# Fitting a minibinder to a helical Streptomyces protein

The surface this binder covers is almost entirely helical, mixing aromatic and aliphatic side chains with several acidic ones. It belongs to a putative T7SS-secreted protein from Streptomyces.

Target sequence: MTNRPTDWHVLDLDRDPVPGDPLEVKELARKLGDFADDVSSALRSVRGLSGDTAVQDWAGLSGDAYREQFGDLPNELGKLEKSYRLASGSLETYWPKLETAQADADRALAQGRTARQDLDAAKTTQGNANDWVGSAVQRELATGTPSTGTVWTGP

Starting binder, 88 residues: SKKMSFESLLKIFAILMSRFGGEDSVDVDEIEDAMDSFSDDDWDALRDFAENGDPDKREYVKELGKRAGLNDKQLVVFVALFRAAINN

Predicted structure:
């Protein structure tokens, strides 16, 4: 289960720009590599059967069918291993890139949150200053003392 | 010395059957169900045939394959992969 942030609107984004779980991708890469290893072991064992007397008895299962199928078996196992090895390697390369991209996005979001907090604090300070000037003007009008030229920049 | 899992064996077998002949695809669930019913003697015969090729076991192993929904061509490939699984 991912613990991805949800407040991407802070950065004017509709949604998480880099969704997914890098650890799930890493685990998938591992599982695919393990399967490729199993295929590699099967290929080695099949290649070691050349001249094995058990193969002659297997031929009796289906006449000459083993010669047709067995001749292609090492090639097909090789293709299968290569396919799964490539997929595993691709995911192994990808998952740390996803992790880094998520860390970068999360850092940008944290900076955005801080900027919003700083802006809100500045708005409160400006509002308090404007209220203070307004109160000072009212006191001067009530006592006949003229206010000095403070400029309002407020909301 | 890591042994190939039975799950990996069945996946490899199913993929190879789909590549060898199109219509030679297999039902992995049917194979698993049949093999769950295999007795210790059934497994011993299969292991012995895969390793030693005992001709006295040939018809017995063919019947085991038939129970798992395998034709003779599929069975030959399965026995080769099974040998790889038990010898890793």
């Amino acid at each position: 289960m991912t613990n991805r942030p949800t407040d991407w609107h802070v950065l004017d984004l509709d949604r998480d720009p880099v969704p997914g779980d890098p650890l799930e991708v890493k685990e998938l890469a591992r599982k695919l590599g393990d399967f490729a290893d199993d295929v590699s072991s099967a290929l080695r064992s099949v290649r070691g059967l050349s001249g094995d007397t058990a193969v002659q008895d297997w031929a009796g299962l289906s006449g000459d069918a083993y010669r047709e199928q067995f001749g292609d078996l090492p090639n097909e196992l090789g293709k299968l291993e290569k396919s799964y090895r490539l997929a595993s390697g691709s995911l192994e390369t990808y998952w740390p890139k996803l992790e880094t991209a998520q860390a970068d996005a999360d850092r940008a979001l944290a900076q955005g949150r801080t900027a919003r907090q700083d802006l809100d604090a500045a708005k409160t300070t400006q509002g308090n200053a404007n209220d203070w000037v307004g109160s000072a003007v009212q006191r001067e009008l009530a006592t006949g003392t003229p206010s000095t030229g403070t400029v309002w920049t407020g909301p | 010395s890591k042994k190939m899992s039975f799950e990996s064996l069945l996946k490899i077998f199913a993929i190879l059957m789909s590549r060898f002949g199109g219509e030679d695809s297999v039902d992995v669930d049917e194979i698993e169900d049949a093999m769950d019913s295999f007795s210790d003697d059934d497994w011993d015969a299969l292991r012995d045939f895969a390793e030693n090729g005992d001709p006295d076991k040939r018809e017995y192993v063919k019947e085991l394959g038939k129970r798992a929904g395998l034709n003779d061509k599929q069975l030959v490939v399965f026995v080769a992969l099974f040998r790889a699984a038990i010898n890793n």

All structures and outcomes here are computed by a structure prediction model, not measured. Each design changes the binder and is compared with the incumbent, the best design so far.

## Helix 5 and the interface rim

Binder Ala50, in helix 3, grazes target Ala54 and Trp58, while Ala84, in helix 5, rests on target Ala42. What is the binding outcome of Ala50Met/Ala84Glu?

Prediction: severely impaired binding, with no reliable pose. Glutamate may be too large and charged for the spot against Ala42, though the methionine could also be responsible.

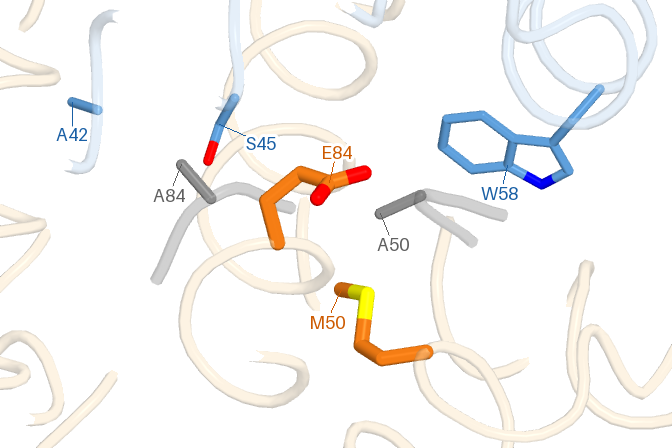
Ala84Glu and Ala50Met near target Ala42, Ser45 and Trp58, with old side chains gray, new ones orange and target residues blue. The close-ups each come from a single predicted structure, whose polar contacts are dashed; the text goes by what most predictions agree on, which may be fewer bonds.

Binder Lys2, in the N-terminal loop, brushes target Asp34, and Lys11, in helix 1, lies against target Phe35. How does Lys2Asn/Lys11Arg compare with the incumbent?

Prediction: it probably matches it. Asn2 only skims target Ser41, and Arg11 keeps the Phe35 contact, plausibly because both basic residues have hydrocarbon stems.

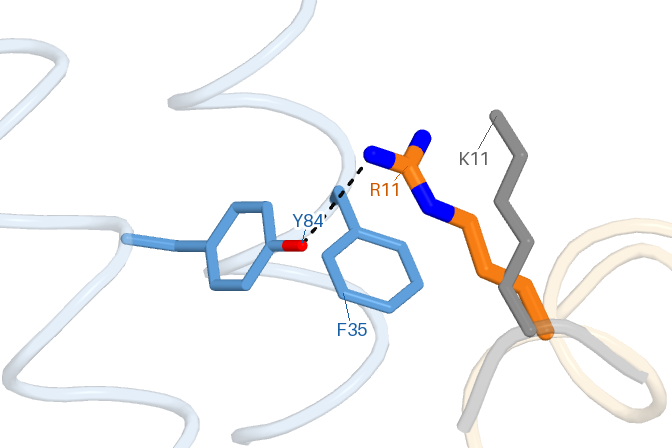
Lys11Arg with target Phe35 and Tyr84.

Binder Glu51, in helix 3, hardly reaches target Ala54, and Lys62, in helix 4, leans on target Leu61. Does Glu51Leu/Lys62Ile undermine what the incumbent does well?

Prediction: no, it keeps pace. Neither new side chain makes a lasting target contact, so the added hydrophobicity apparently goes unused.

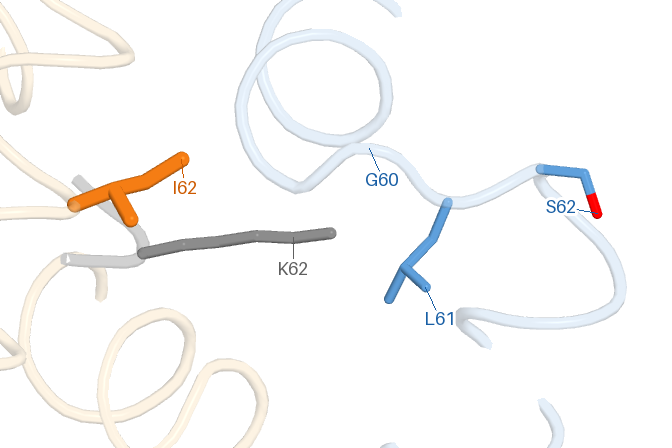
Lys62Ile with target Gly60, Leu61 and Ser62.

Binder Met4, in the N-terminal loop, covers target Asp38 and Ala42, and Lys11 meets target Phe35. What does Met4Ile/Lys11Glu do to the interaction?

Prediction: nothing notable. Ile4 keeps both partners and adds target Ser41. Glu11 still touches Phe35, suggesting that charge matters little here.

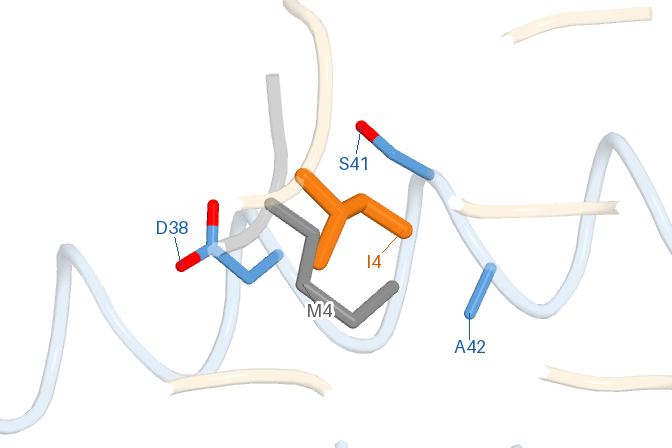
Met4Ile with target Asp38, Ser41 and Ala42.

Binder Ala80, in helix 5, sits against target Trp58, which Ala50 only grazes. Is complex formation favoured or disfavoured by Ala50Val/Ala80Arg?

Prediction: disfavoured. Val50 makes no stable contact, while Arg80 hydrogen-bonds to target Tyr66 and the target's Leu49 backbone. Those bonds may not repay the cost of putting a charge among nonpolar residues, although the valine could contribute too.

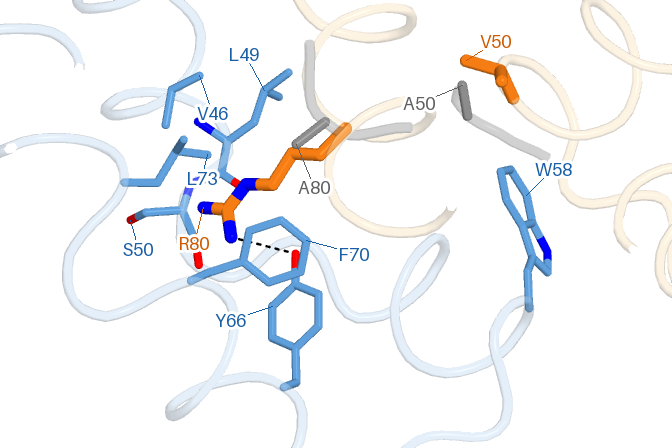
Ala80Arg and Ala50Val with target Leu49, Trp58, Tyr66 and Phe70.

In helix 5, binder Val79 and Arg83 both touch target Trp58. Arg83 also meets target Leu49 and forms a salt bridge with target Asp52. How does binding fare with Val79Trp/Arg83Val?

Prediction: it is greatly impaired, and no dependable pose emerges. Valine cannot form the salt bridge and tryptophan may crowd Trp58, so either change could be the cause.

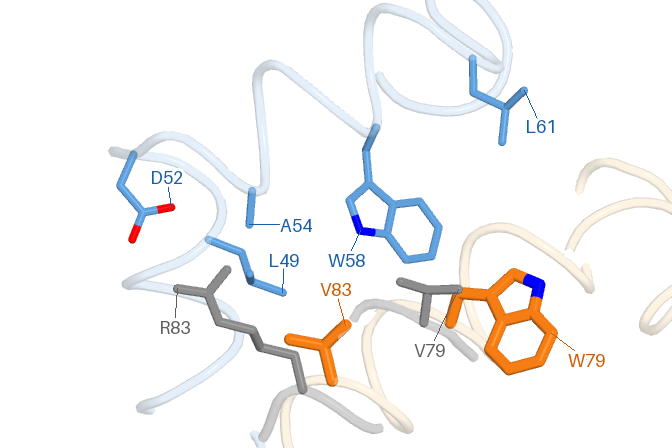
Arg83Val and Val79Trp with target Leu49, Asp52 and Trp58.

## The N-terminal loop and the patch around target Leu61

Binder Lys2 lightly touches target Asp34, and binder Asp72, in helix 5, lies on target Leu61. How does Lys2Arg/Asp72Ser measure up to the incumbent?

Prediction: it probably outperforms it, and both changes carry forward. Arg2 forms a salt bridge with target Asp38 and hydrogen-bonds to the Asp34 backbone, while Ser72 just brushes target Ala59. Arginine's branched, positive tip suits this acidic patch, but removing a negative charge beside Leu61 may help as well.

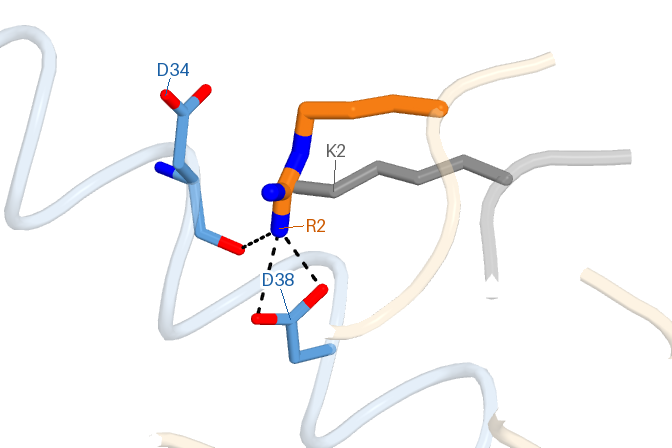
Lys2Arg with target Asp34 and Asp38.

Binder Phe49, in helix 3, and Val79 both rest on target Trp58. Does Phe49Tyr/Val79Leu undercut the incumbent's strengths?

Prediction: no, it stays level. Both keep Trp58, and Tyr49 adds hydrogen bonds to target Asp57. The pose shifts and binder Arg2 loses its backbone hydrogen bond, so gains and losses may cancel.

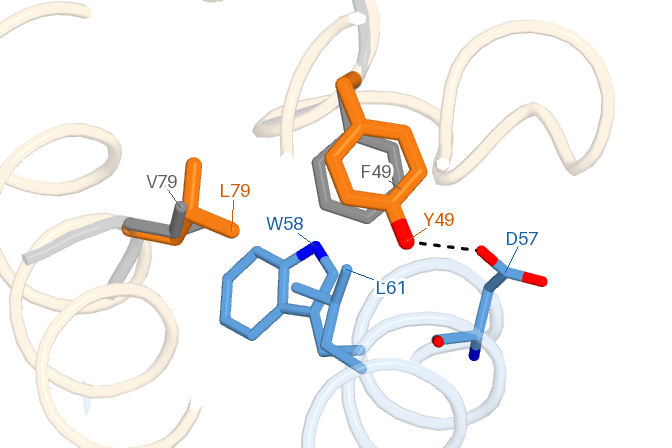
Phe49Tyr and Val79Leu with target Asp57, Trp58 and Leu61, the old binder overlaid on the new pose.

## Helix 1 and its neighbours

Binder Phe20, in helix 1, spans target Asp72, Leu73 and Glu76, and Lys11 touches target Phe35. What does Lys11Glu/Phe20Met mean for the interaction?

Prediction: it holds. The binder repositions, yet both new residues keep their partners. Flexible, nonpolar methionine seems able to stand in for the ring.

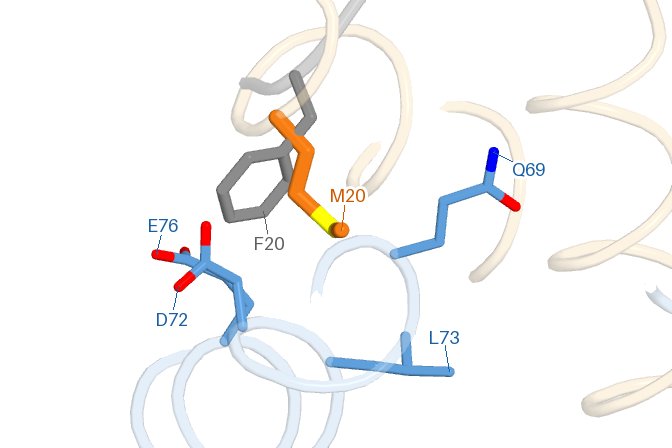
Phe20Met with target Gln69, Asp72, Leu73 and Glu76, the old binder overlaid on the new pose.

With binder Phe20 on that same patch and Val79 on target Trp58, is complex formation favoured or disfavoured by Phe20Met/Val79Leu?

Prediction: neither. Both retain their contacts in a shifted pose. Position 79 appears to accept a slightly larger aliphatic side chain.

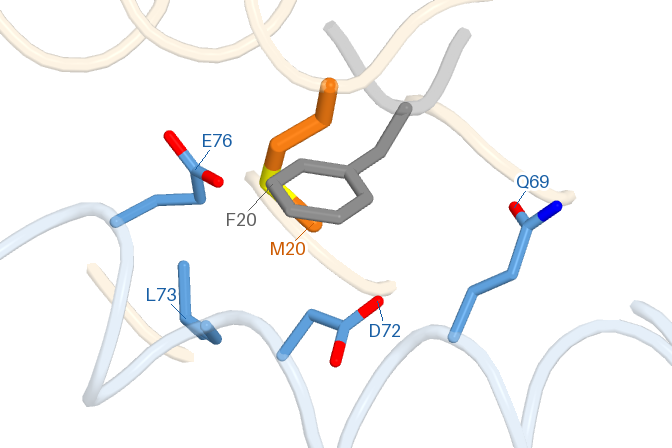
Phe20Met beside target Gln69, Asp72, Leu73 and Glu76.

In the incumbent, binder Ala80 touches target Leu49 and makes a backbone hydrogen bond with target Ser45, while Phe20 still covers target Leu73. What happens to binding with Phe20Met/Ala80Pro?

Prediction: it is essentially unchanged. The pose moves, Met20 adds target Gln69, and Pro80 nestles against target Trp58, Phe70 and Leu73. Proline often disrupts helices, but being compact and nonpolar may compensate here.

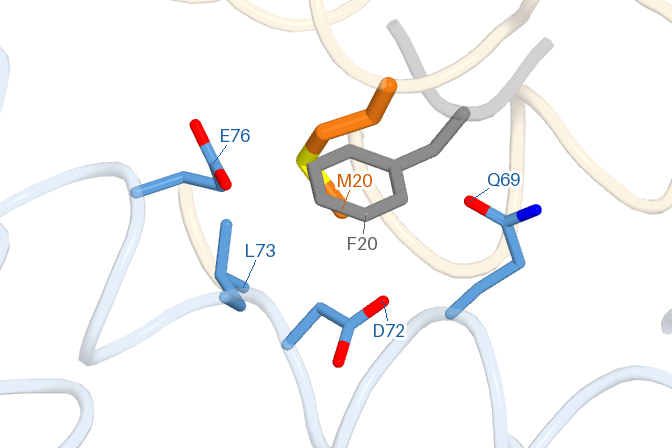
Phe20Met shown with target Gln69, Asp72, Leu73 and Glu76.

## Along helices 5, 4 and 1

Binder Phe82 and Ala85, in helix 5, have no consistent contact with the target. How does Phe82Tyr/Ala85Tyr stand against the incumbent?

Prediction: it probably does better, and becomes the incumbent. Neither tyrosine engages the target. As the pose shifts, binder Ile15 gains target Phe35 and Leu16 gains target Glu76, but similar shifts accompany neutral designs. The contacts do not explain this improvement.

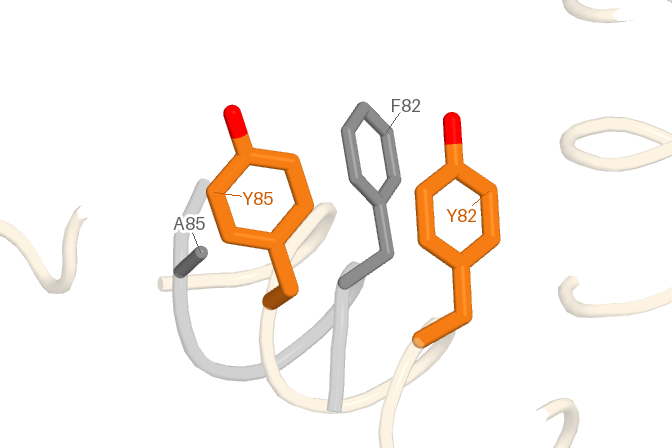
Phe82Tyr and Ala85Tyr, with no target residue close enough to draw.

Binder Arg58, in helix 4, forms a salt bridge with target Asp57 and touches target Gly60, while Ala84 sits on target Ala42. Does Arg58Met/Ala84Ile undermine the incumbent's fit?

Prediction: yes, severely, leaving no trustworthy pose. Methionine cannot pair with Asp57, and isoleucine may not fit against Ala42. Both enlargements of Ala84 accompany a collapse, which suggests a tight space, though neither is tested alone.

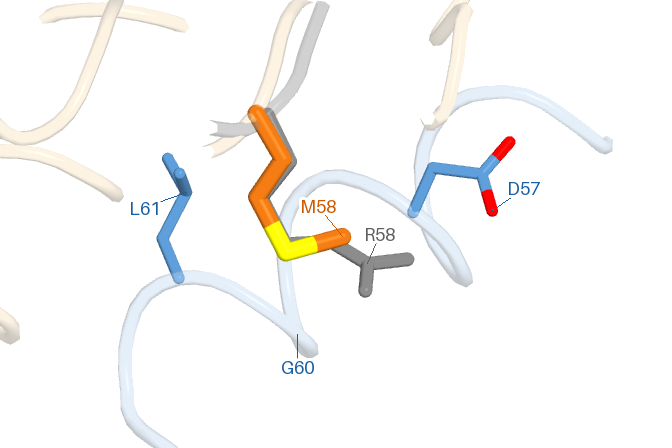
Arg58Met with target Asp57, Gly60 and Leu61.

Binder Leu16, in helix 1, lies against target Glu76 and Leu77, and Leu81, in helix 5, skims target Ala42 and Leu77. What does Leu16Tyr/Leu81Ser do to the interaction?

Prediction: it loosens it drastically, and the model cannot place the binder with confidence. Tyrosine may be too bulky, and serine may remove hydrophobic support between the binder's helices.

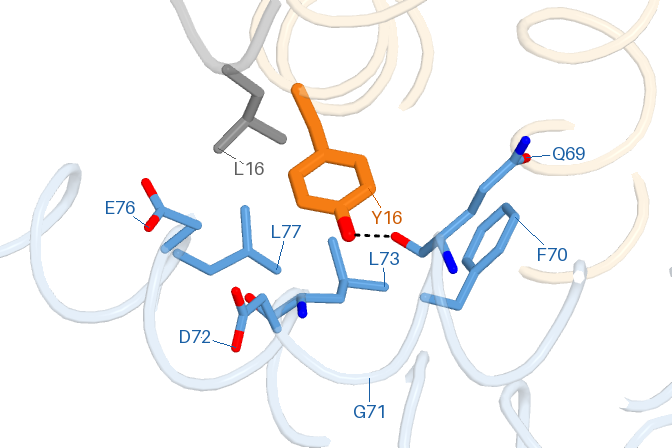
Leu16Tyr with target Leu73, Glu76 and Leu77.

Binder Ile12, in helix 1, contacts target Phe35, Asp38 and Val39, and Leu16 meets target Glu76 and Leu77. Is complex formation favoured or disfavoured by Ile12Val/Leu16Tyr?

Prediction: disfavoured. Val12 keeps only Phe35. Tyr16 hydrogen-bonds to the backbone of target Gln69 and Leu73 but leaves Leu77, so lost hydrophobic packing is a likely cost. Since Tyr16 still allows a pose here, Leu81Ser probably contributes to the previous collapse.

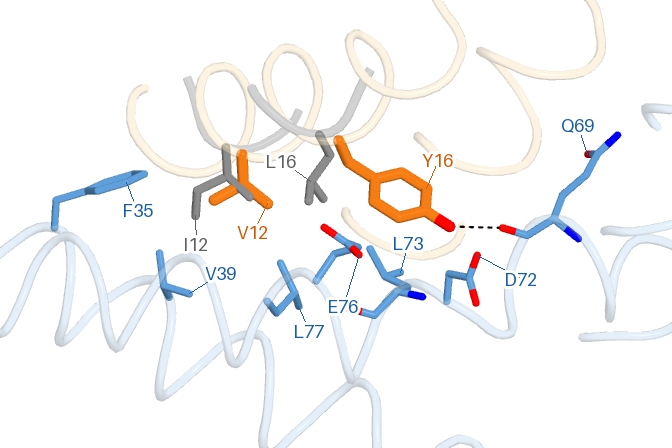
Leu16Tyr and Ile12Val with target Phe35, Val39, Gln69, Leu73 and Leu77.

## What this target wants

The best design carries Lys2Arg/Asp72Ser/Phe82Tyr/Ala85Tyr. It is predicted to bind far better than the starting binder, with a confidently modelled interface.

Final binder: SRKMSFESLLKIFAILMSRFGGEDSVDVDEIEDAMDSFSDDDWDALRDFAENGDPDKREYVKELGKRAGLNSKQLVVFVALYRAYINN

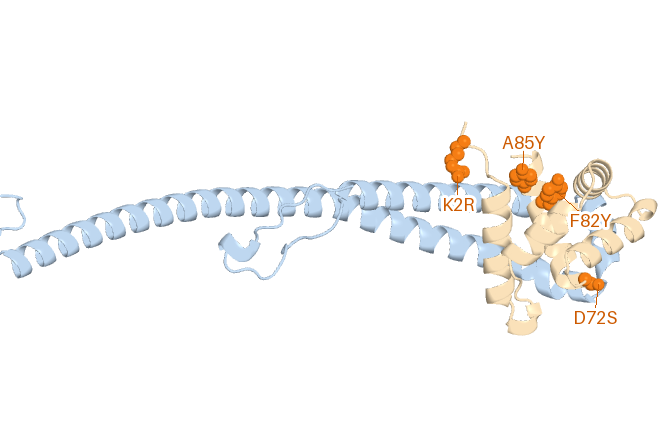
The final complex, with the target pale blue, the binder pale orange and side chains that differ from the start as orange spheres.

The predictions favour hydrophobic contacts in two areas. Binder Ile12, Ile15 and Leu16 supply aliphatic side chains for target Phe35, Val39, Leu77 and Leu80. Binder Phe49, Val76, Val79 and Ala80 gather around target Trp58 and Leu61. Positive charges complete the modelled interface: binder Arg2 pairs with target Asp34 and Asp38, Arg19 with Glu76, Arg58 with Asp57, and Arg83 with Asp52.

The binder appears to tolerate either charge at 11, methionine at 20, tyrosine at 49, leucine at 79 and proline at 80. Serine at 72 and tyrosines at 82 and 85 belong to the favoured design, though their roles remain unclear.

Because every change is tested in a pair, the cautions are inferences. The predictions favour keeping binder positions 50 and 84 small, position 80 compact and uncharged, and the arginines at 58 and 83 intact. They argue against large aromatics at 16 and 79 and against trimming Ile12 or Leu81, and they suggest that new hydrogen bonds need not make up for lost hydrophobic fit.